Target, a trigger factor C-terminal domain-containing protein from Candidatus Saccharibacteria: MFQLDDAFLQKIGIADWPPEARQRFVDNFRQVLELRVGTVLSDGLSEVQLNEFESFMNQDAAVITAWIDEHEPDYEEDEIYQSQRKAYEKAAEQRGVEVDQLALFADYAQLKWLTHNRPDYTTVVRETFEGLVDLAKADPQKFLTQEGLASIFQSSDAADGNTPDELEGGHPDPDVALAA

Starting binder, an antibody Fv: VH: EVQLQESGPSLVKPSQTLSLTCSVTGDSVANGPWSWIRKFPGNKLEYMGYITNKGKAKYHPSLKSRISITRDTSKNQHYLQLSSVTTEDTATYYCANRRLDYWGEGTLVTVSA VL: DIVLTQSPATLSVTPGDSVSLSCRASQSVSKFLHWYQQKSHESPRLLIKYANTLESGIPSRFSGSGSGTDFTLSINSVETEDFGMYFCQQNSTSRFTFGGGTKLEIK

Computed backbone of the complex, before any changes:
């Protein structure tokens, strides 16, 4: 699992910042990472592909189940599905509710969709993260303001010059992807 | 538009193997998962199993040792075989796609001495 | 296997009546519950998918509701063509199951 913990903050050089500033940095770092990953991943995808992935994010049961039936008919034997289901079962038990099967299918479909449509997904996340770490080491203060965040988003090692993508928030959580 | 049609014998003797064919038109049998369902006297429906787009079959556990679902992509057909039948296997047999929105007309198979 | 229990087993009505058919699952199926109509000597016909979405070409007098374990198919102003069997079916797991059916018949 990828974590923005105390070791990460020491690596950036902000471990001694006030706790509120450290939390703002972490939240903003995650936000920029998600936006940059989404921009890179959406590059070169067709309108049909983008609409399909958005349907998964919106938990469209018909689109999700049709996709799983067509591309992942063995999902119950897939170790990834089994692991995700165990996590959902544990969370449901702790809250005293039933497993949210639609959310589980949506999460599974999003991850497997990337293996079919963007097999470089893990590399994109890692390279984007490493680039943001370099930027943060050079000027961590930029992560505290909206003007700084906008500058960081437009300043890209691999995806510069792009406007924010309509797929913003339409990609899997970078933490989930790096845990693989 | 997908169309499905079952064919095979209407009468089978106990202990024999029931063999049915589903002919697919409007799509390739290689493209989709395809299902077999049966309806017993008294209107009870049972999902028997399916064959995936990769050619792997999945079966209901109660039928596990007696059932075989296969396909022939050159004929655009898929098949049901159910061995060691008894009178309890008397039913109307349907083929369908996996999502069950396209069904064949069904074929009544009677198992009788 | 997930057991789907339909009630009533038989429902006798006069054309023009409004009716509700029940399907109860032995465990949550979320919204992965579908309704079928089957008339004598015909194949099942999909009416409602994903609990409440009307299939294309199905009259608007049919509607579905529910989530989790309790589901209802409603027919507003039954027509003579509506008499027959009604089944619920779940696909929340790869081992699909059907309810025992409700027969809708003329009084």
């Amino acid at each position: 699992m990828f974590q923005l913990d105390d070791a990460f903050l020491q690596k950036i050089g902000i471990a001694d910042w006030p706790p509120e500033a450290r939390q703002r940095f972490v939240d903003n770092f995650r936000q920029v990472l998600e936006l940059r990953v989404g921009t890179v991943l959406s590059d070169g995808l067709s309108e049909v592909q983008l609409n399909e992935f958005e349907s998964f994010m919106n938990q469209d049961a018909a689109v999700i189940t049709a996709w799983i039936d067509e591309h992942e008919p063995d999902y119950e034997e897939d170790e990834i599905y089994q692991s995700q289901r165990k996590a959902y079962e544990k969370a449901a038990e702790q809250r005293g509710v039933e497993v949210d099967q639609l959310a589980l299918f949506a999460d599974y479909a999003q991850l497997k969709w990337l293996t079919h449509n963007r097999p470089d997904y893990t590399t994109v996340v890692r390279e984007t993260f490493e680039g943001l770490v370099d930027l943060a080491k050079a000027d961590p203060q930029k992560f505290l303001t909206q003007e700084g965040l906008a500058s960081i988003f437009q300043s890209s090692d691999a995806a510069d010059g792009n406007t924010p993508d309509e797929l913003e928030g339409g990609h899997p959580d970078p933490d989930v992807a790096l845990a693989a | 538009e997908v169309q499905l049609q079952e064919s095979g014998p209407s009468l089978v003797k106990p202990s024999q193997t029931l063999s049915l064919t589903c002919s697919v038109t409007g799509d390739s049998v290689a493209n989709g998962p395809w299902s077999w369902i049966r309806k017993f006297p008294g209107n009870k429906l049972e999902y028997m199993g399916y064959i995936t787009n990769k050619g792997k079959a999945k079966y209901h556990p109660s039928l596990k040792s007696r059932i075989s679902i296969t396909r022939d992509t050159s004929k655009n057909q898929h098949y049901l075989q159910l061995s060691s039948v008894t009178t309890e296997d008397t039913a109307t047999y349907y083929c369908a796609n996996r999502r069950l929105d396209y069904w064949g007309e069904g074929t009544l198979v009677t198992v009788s001495a | 296997d997930i057991v789907l229990t339909q009630s009533p087993a038989t429902l006798s009505v006069t054309p023009g009546d409004s009716v509700s058919l029940s399907c109860r699952a032995s465990q949550s199926v979320s919204k992965f519950l579908h309704w079928y109509q089957q008339k004598s000597h015909e194949s099942p016909r999909l009416l409602i998918k994903y609990a409440n979405t009307l299939e294309s070409g199905i009259p608007s007098r049919f509607s579905g509701s529910g989530s989790g374990t309790d589901f209802t198919l409603s027919i507003n102003s039954v027509e003579t063509e509506d008499f027959g069997m009604y089944f619920c079916q779940q696909n929340s797991t790869s081992r699909f199951t059907f309810g025992g059916g409700t027969k809708l018949e003329i009084k």

HC and LC mark the binder's heavy and light chains, each numbered sequentially, and residues without either label belong to the target. All structures and binding effects here are computed, and would need experiments to confirm them.

The site is largely acidic. It takes in helical residues Ala61, Ala62, Thr65, Ala66, Asp69, Glu70, Tyr75 to Glu77, Gln101, Leu102 and Phe105, plus loop residues Pro73, Asp74 and Glu98 to Asp100.

At the start, HC Thr52 rests on Pro73, HC Lys58 pairs with Asp74 and Glu77, and HC Arg98 lies against Asp69. LC Ser28 meets Glu98, LC Phe32 and LC Tyr50 cover the surface around Thr65, and LC Ser94 hydrogen-bonds to Tyr75 and Glu76. The starting binder is the first running best.

## Design 1: HC Thr52Phe

With HC Thr52Phe, predicted target engagement is greatly reduced relative to the running best. The threonine in CDR-H2 sits against Pro73, whereas the variant cannot be placed reliably. Aromatic rings often stack well on proline, but this spot may favor a small, polar side chain.

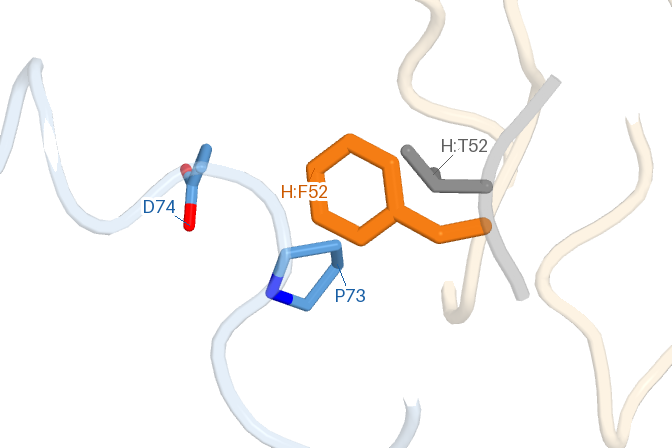
HC Thr52Phe beside Pro73 and Asp74, with the old side chain in gray, the new one in orange and target residues in blue. The close-ups each come from a single predicted structure, whose polar contacts are dashed; the text goes by what most predictions agree on, which may be fewer bonds.

## Design 2: HC Tyr50Arg

HC Tyr50Arg seems to hurt predicted binding badly. This CDR-H2 tyrosine only grazes Pro73, and the arginine variant has no dependable binding geometry. So light a contact does not explain the drop, though the ring may help support the surrounding loops.

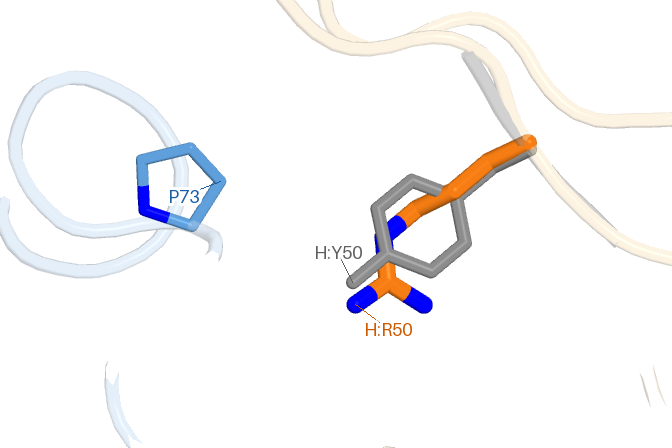
HC Tyr50Arg near Pro73, with the variant laid onto the earlier design's pose.

## Design 3: LC Phe32Ile

Predicted affinity following LC Phe32Ile stays about level with the running best. In CDR-L1, phenylalanine spans Ala61, Thr65, Gln101, Leu102 and Phe105, while isoleucine reaches only Gln101 and Phe105. The ring's wider coverage appears dispensable when a hydrophobic side chain still meets this patch. The edit is not carried forward.

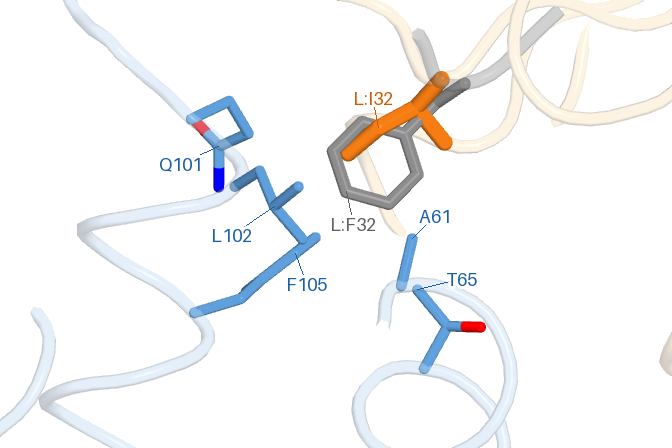
LC Phe32Ile with Ala61, Thr65, Gln101, Leu102 and Phe105.

## Design 4: LC Ser92Ala

The predicted effect of LC Ser92Ala is weaker engagement than the running best. Serine and alanine at this CDR-L3 position both just brush Tyr75, Gln101 and Phe105, so the contacts offer no explanation. The missing hydroxyl may matter to the loop's own shape.

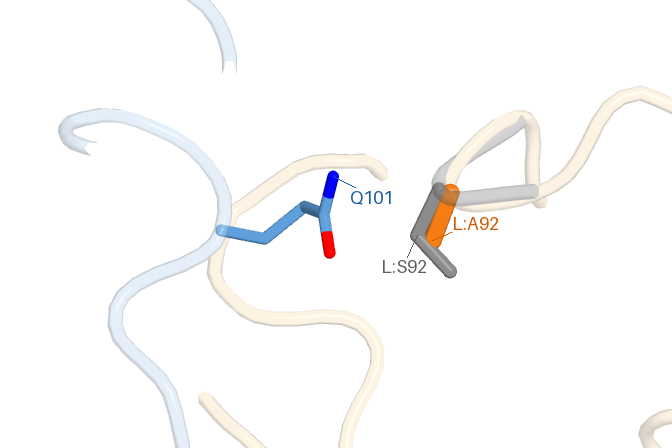
LC Ser92Ala next to Gln101.

## Design 5: LC Ser94His

LC Ser94His seems to hurt binding in the prediction. The CDR-L3 serine makes backbone hydrogen bonds with Tyr75 and Glu76, and a further hydrogen bond to Glu76. With histidine, the binder's placement is uncertain. A ring probably fits poorly where the two chains approach so closely.

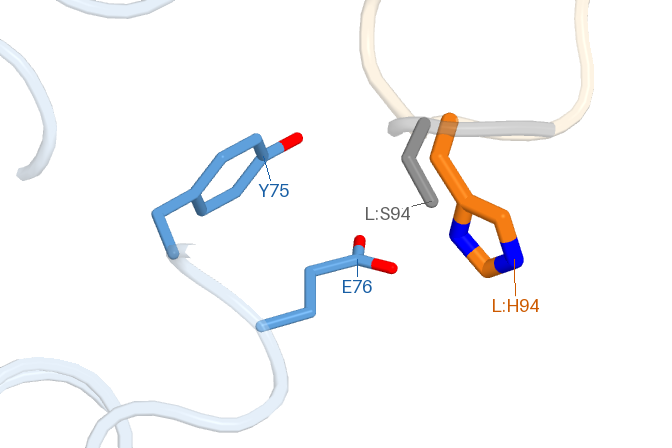
LC Ser94His beside Tyr75 and Glu76.

## Design 6: HC Thr52Ile

Computed affinity decreases after HC Thr52Ile, taking the running best as reference. Isoleucine keeps threonine's branched shape but is larger and lacks the hydroxyl. No trustworthy pose emerges to show it against Pro73, and added hydrophobicity seems a poor trade here.

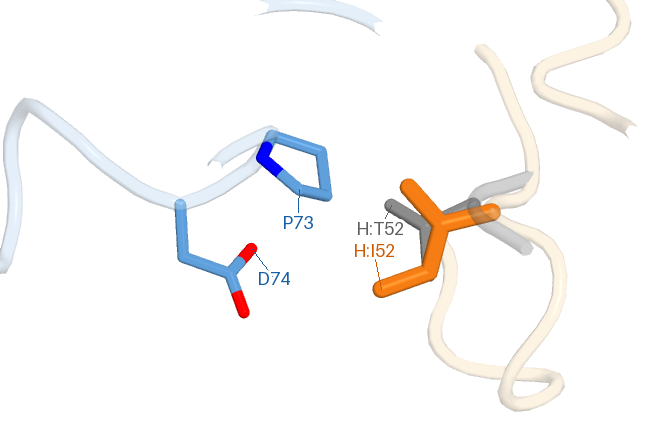
HC Thr52Ile near Pro73 and Asp74, with the variant laid onto the earlier design's pose.

## Design 7: HC Thr52Trp

HC Thr52Trp reduces predicted engagement relative to the running best. Threonine's contact with Pro73 again gives way to an unresolved pose. Tryptophan costs less than phenylalanine, so size alone does not set the penalty. Still, each replacement adds bulk and removes the hydroxyl, and either could matter.

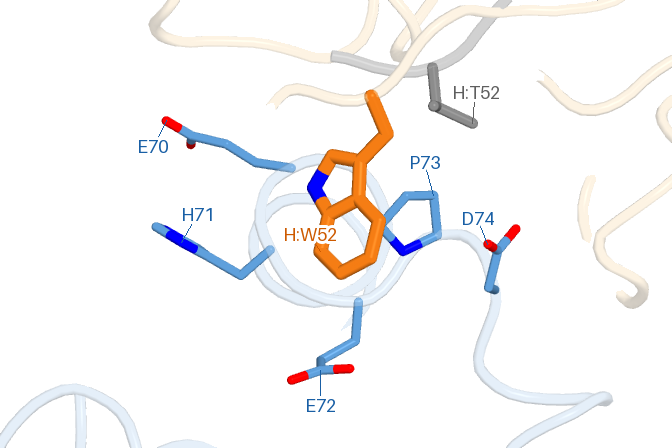
HC Thr52Trp alongside Glu70, His71, Glu72, Pro73 and Asp74.

## Design 8: HC Lys58Gln

HC Lys58Gln appears to weaken modelled binding. The CDR-H2 lysine forms salt bridges with Asp74 and Glu77, which neutral glutamine cannot do. The variant's position on the target is unclear, but losing a positive charge opposite these carboxylates is the likely cause.

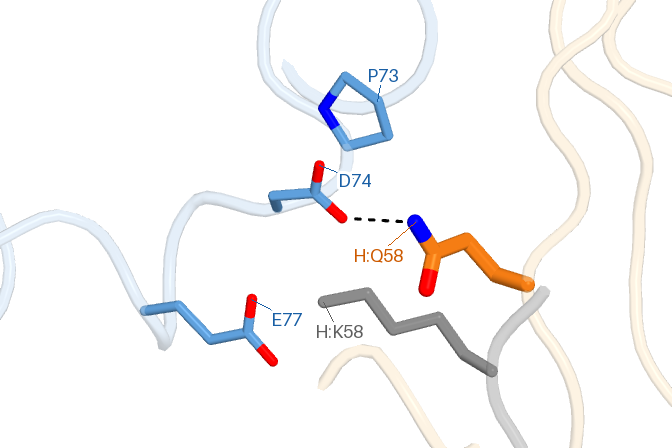
HC Lys58Gln with Pro73, Asp74 and Glu77.

## Design 9: LC Ser94Phe

Following LC Ser94Phe, expected affinity falls far below that of the running best. Serine's hydrogen bonds to Tyr75 and Glu76 are replaced by no reliable arrangement. Phenylalanine is bulky like histidine and also has no polar group to offer Glu76, which may explain its larger penalty.

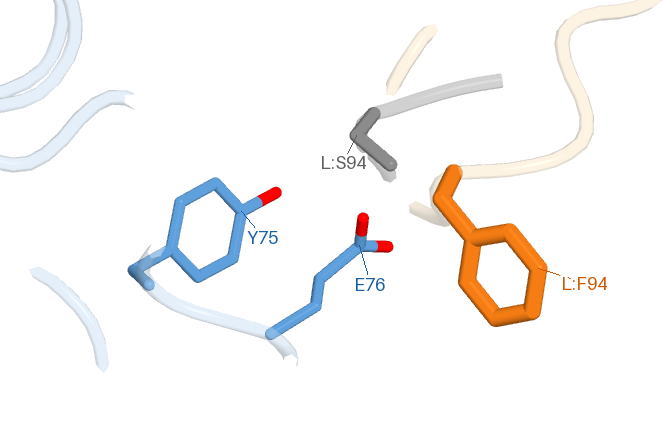
LC Ser94Phe beside Tyr75 and Glu76.

## Design 10: LC Ser30Asn

Predicted engagement with LC Ser30Asn is reduced compared with the running best. This CDR-L1 serine makes only glancing contact with Gln101 and Leu102, and the asparagine variant does not settle convincingly on the target. Space may be limited, but the contacts leave the cause open.

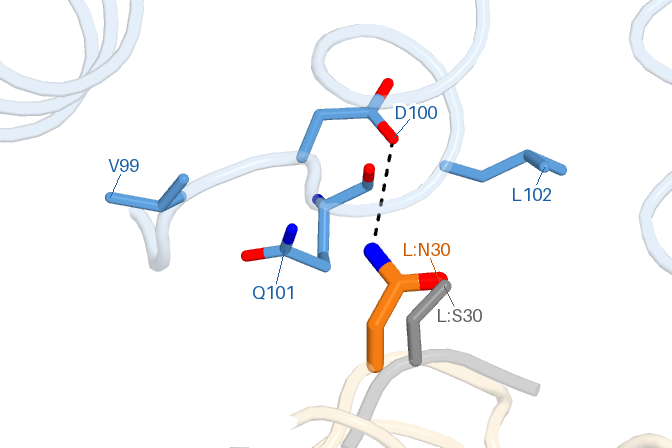
LC Ser30Asn near Val99, Asp100, Gln101 and Leu102.

## Design 11: HC Arg99Tyr

HC Arg99Tyr seems to harm predicted binding. The CDR-H3 arginine hardly reaches Ala66. Tyrosine lies against Thr65, Ala66 and Asp69, and hydrogen-bonds to the Thr65 backbone and to Asp69. Elsewhere, HC Lys54 gains contact with Pro73 while HC Arg98 comes off Asp69. That loss, or the removal of positive charge near an acidic surface, may outweigh the new contacts.

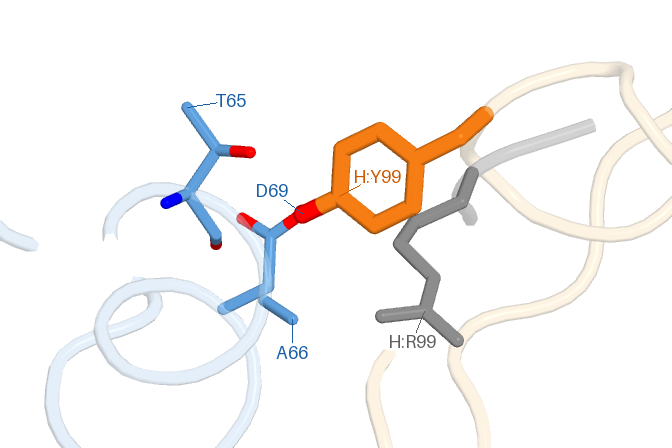
HC Arg99Tyr with Thr65, Ala66 and Asp69.

## Design 12: LC Tyr50Arg

Modelled affinity after LC Tyr50Arg decreases sharply against the running best. The CDR-L2 tyrosine covers Ala61 and Ala62 and hydrogen-bonds to Thr65, while the arginine variant yields no credible pose. A flat ring with a hydroxyl probably suits these small, uncharged residues better than a flexible, charged chain.

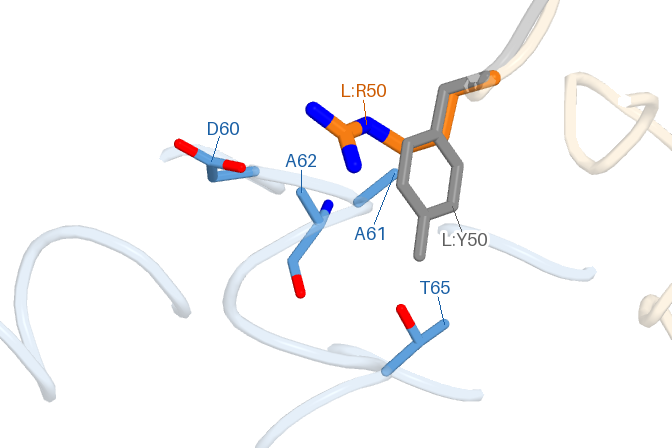
LC Tyr50Arg near Asp60, Ala61, Ala62 and Thr65, with the variant laid onto the earlier design's pose.

## Design 13: LC Thr93Lys

LC Thr93Lys leaves predicted engagement comparable to the running best. The CDR-L3 threonine skims Tyr75 and Glu76. Lysine forms no salt bridge with Glu76 and ends up near the like-charged Arg85, which may cancel any benefit from the acidic surroundings. The starting binder remains the running best.

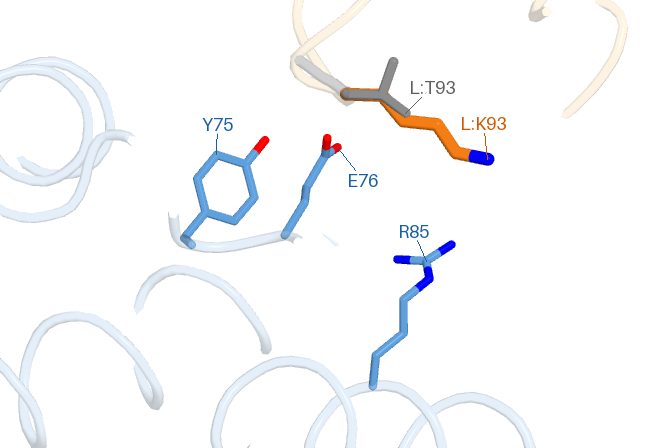
LC Thr93Lys with Tyr75, Glu76 and Arg85.

## Design 14: HC Pro33Leu

HC Pro33Leu seems to help predicted binding. Proline in CDR-H1 scarcely meets Asp69, whereas leucine extends far enough to rest against it, plausibly filling a gap.

The wider interface shifts too. HC Lys54 gains contact with Pro73, HC Lys58 hydrogen-bonds to the Pro73 backbone, and LC Ser28 gains a backbone hydrogen bond with Glu98. Lost are the HC Lys58 salt bridge to Glu77, the HC Arg98 contact with Asp69 and the LC Ser94 backbone bond with Tyr75. This design becomes the running best.

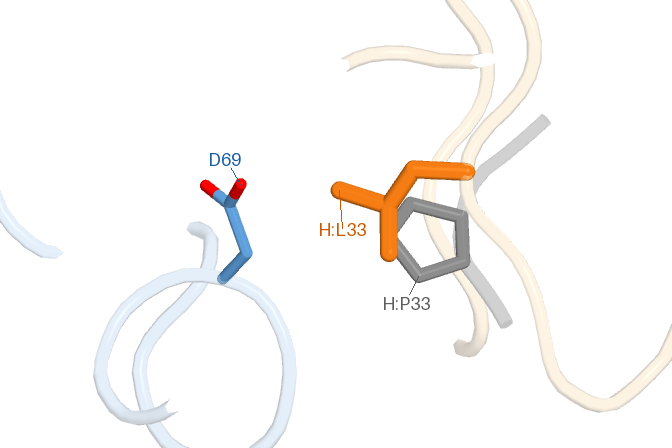
HC Pro33Leu next to Asp69.

## Design 15: LC Ser92Thr

Predicted affinity is maintained when LC Ser92Thr is added to the running best. Serine lightly brushes Gln101 and Phe105. Threonine sits more firmly on Gln101, but LC Ser28 loses its backbone bond with Glu98, perhaps offsetting the gain. Together with the alanine result, this suggests a role for the hydroxyl. The edit is not kept.

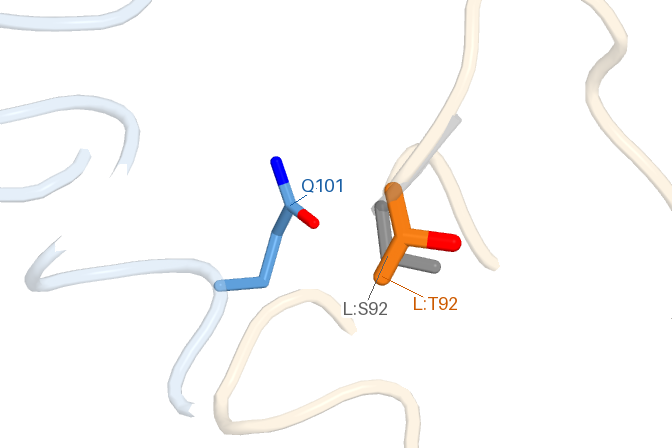
LC Ser92Thr next to Gln101.

## Design 16: LC Phe32Leu

With LC Phe32Leu, predicted engagement improves relative to the running best. Of phenylalanine's partners, Ala61, Thr65, Gln101, Leu102 and Phe105, leucine retains only Phe105.

Meanwhile, HC Leu33 gains contact with Glu70, HC Tyr50 hydrogen-bonds to the Asp69 backbone, and HC Asn53 moves its hydrogen bond from the Glu70 backbone to the side chain. HC Lys54 leaves Pro73, and HC Lys56 loses a salt bridge with Glu77.

Leucine may let the heavy chain seat better. Isoleucine brought no gain here, but was tried without HC Pro33Leu, so either shape or background could account for the difference. The edit is carried forward.

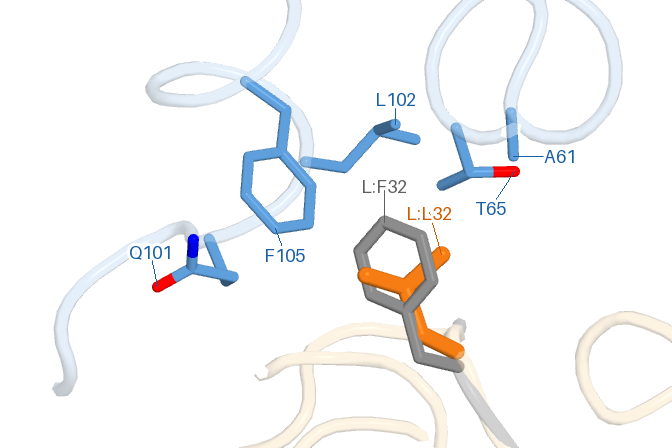
LC Phe32Leu with Ala61, Thr65, Gln101, Leu102 and Phe105.

## Overall best design

The best design carries HC Pro33Leu/LC Phe32Leu: VH: EVQLQESGPSLVKPSQTLSLTCSVTGDSVANGLWSWIRKFPGNKLEYMGYITNKGKAKYHPSLKSRISITRDTSKNQHYLQLSSVTTEDTATYYCANRRLDYWGEGTLVTVSA VL: DIVLTQSPATLSVTPGDSVSLSCRASQSVSKLLHWYQQKSHESPRLLIKYANTLESGIPSRFSGSGSGTDFTLSINSVETEDFGMYFCQQNSTSRFTFGGGTKLEIK

It is predicted to bind far better than the starting binder, with moderate confidence in the modelled interface. In its final model, HC Lys58 again pairs with Glu77, and HC Arg98 is back on Asp69 with a salt bridge.

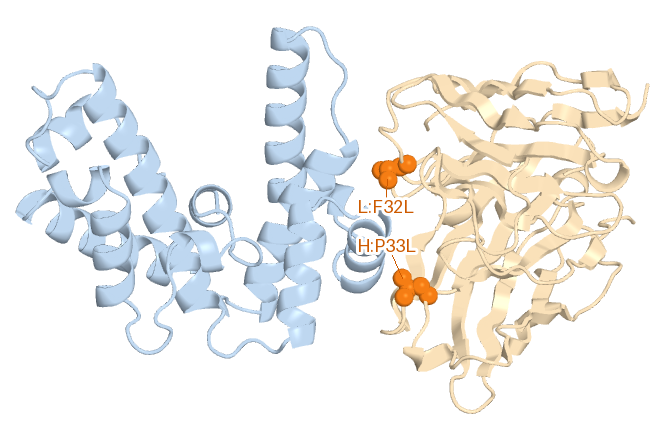
The whole final complex, with the target in pale blue, the binder in pale orange and the HC Pro33Leu/LC Phe32Leu side chains as orange spheres.

## What this target wants

The predictions favor positive charge placed directly opposite carboxylates: HC Lys58 at Asp74 and Glu77, supported in the model by HC Lys56 at Asp74 and HC Arg98 at Asp69. They favor leucine at HC position 33, against Asp69 and Glu70, and alongside it leucine at LC position 32, against Phe105.

Small hydroxyl-bearing residues fare best at HC Thr52 by Pro73, LC Ser94 by Tyr75 and Glu76, and LC Ser30 by Gln101. LC position 92 accepts serine or threonine. Tyrosine is preferred over arginine at position 50 of both chains.

The predictions argue against bulky replacements for HC Thr52 or LC Ser94, and against removing the charge of HC Lys58 or HC Arg99. Adding positive charge merely because the site is acidic brings no predicted gain, and extra contacts at one residue help only if the rest of the interface benefits too.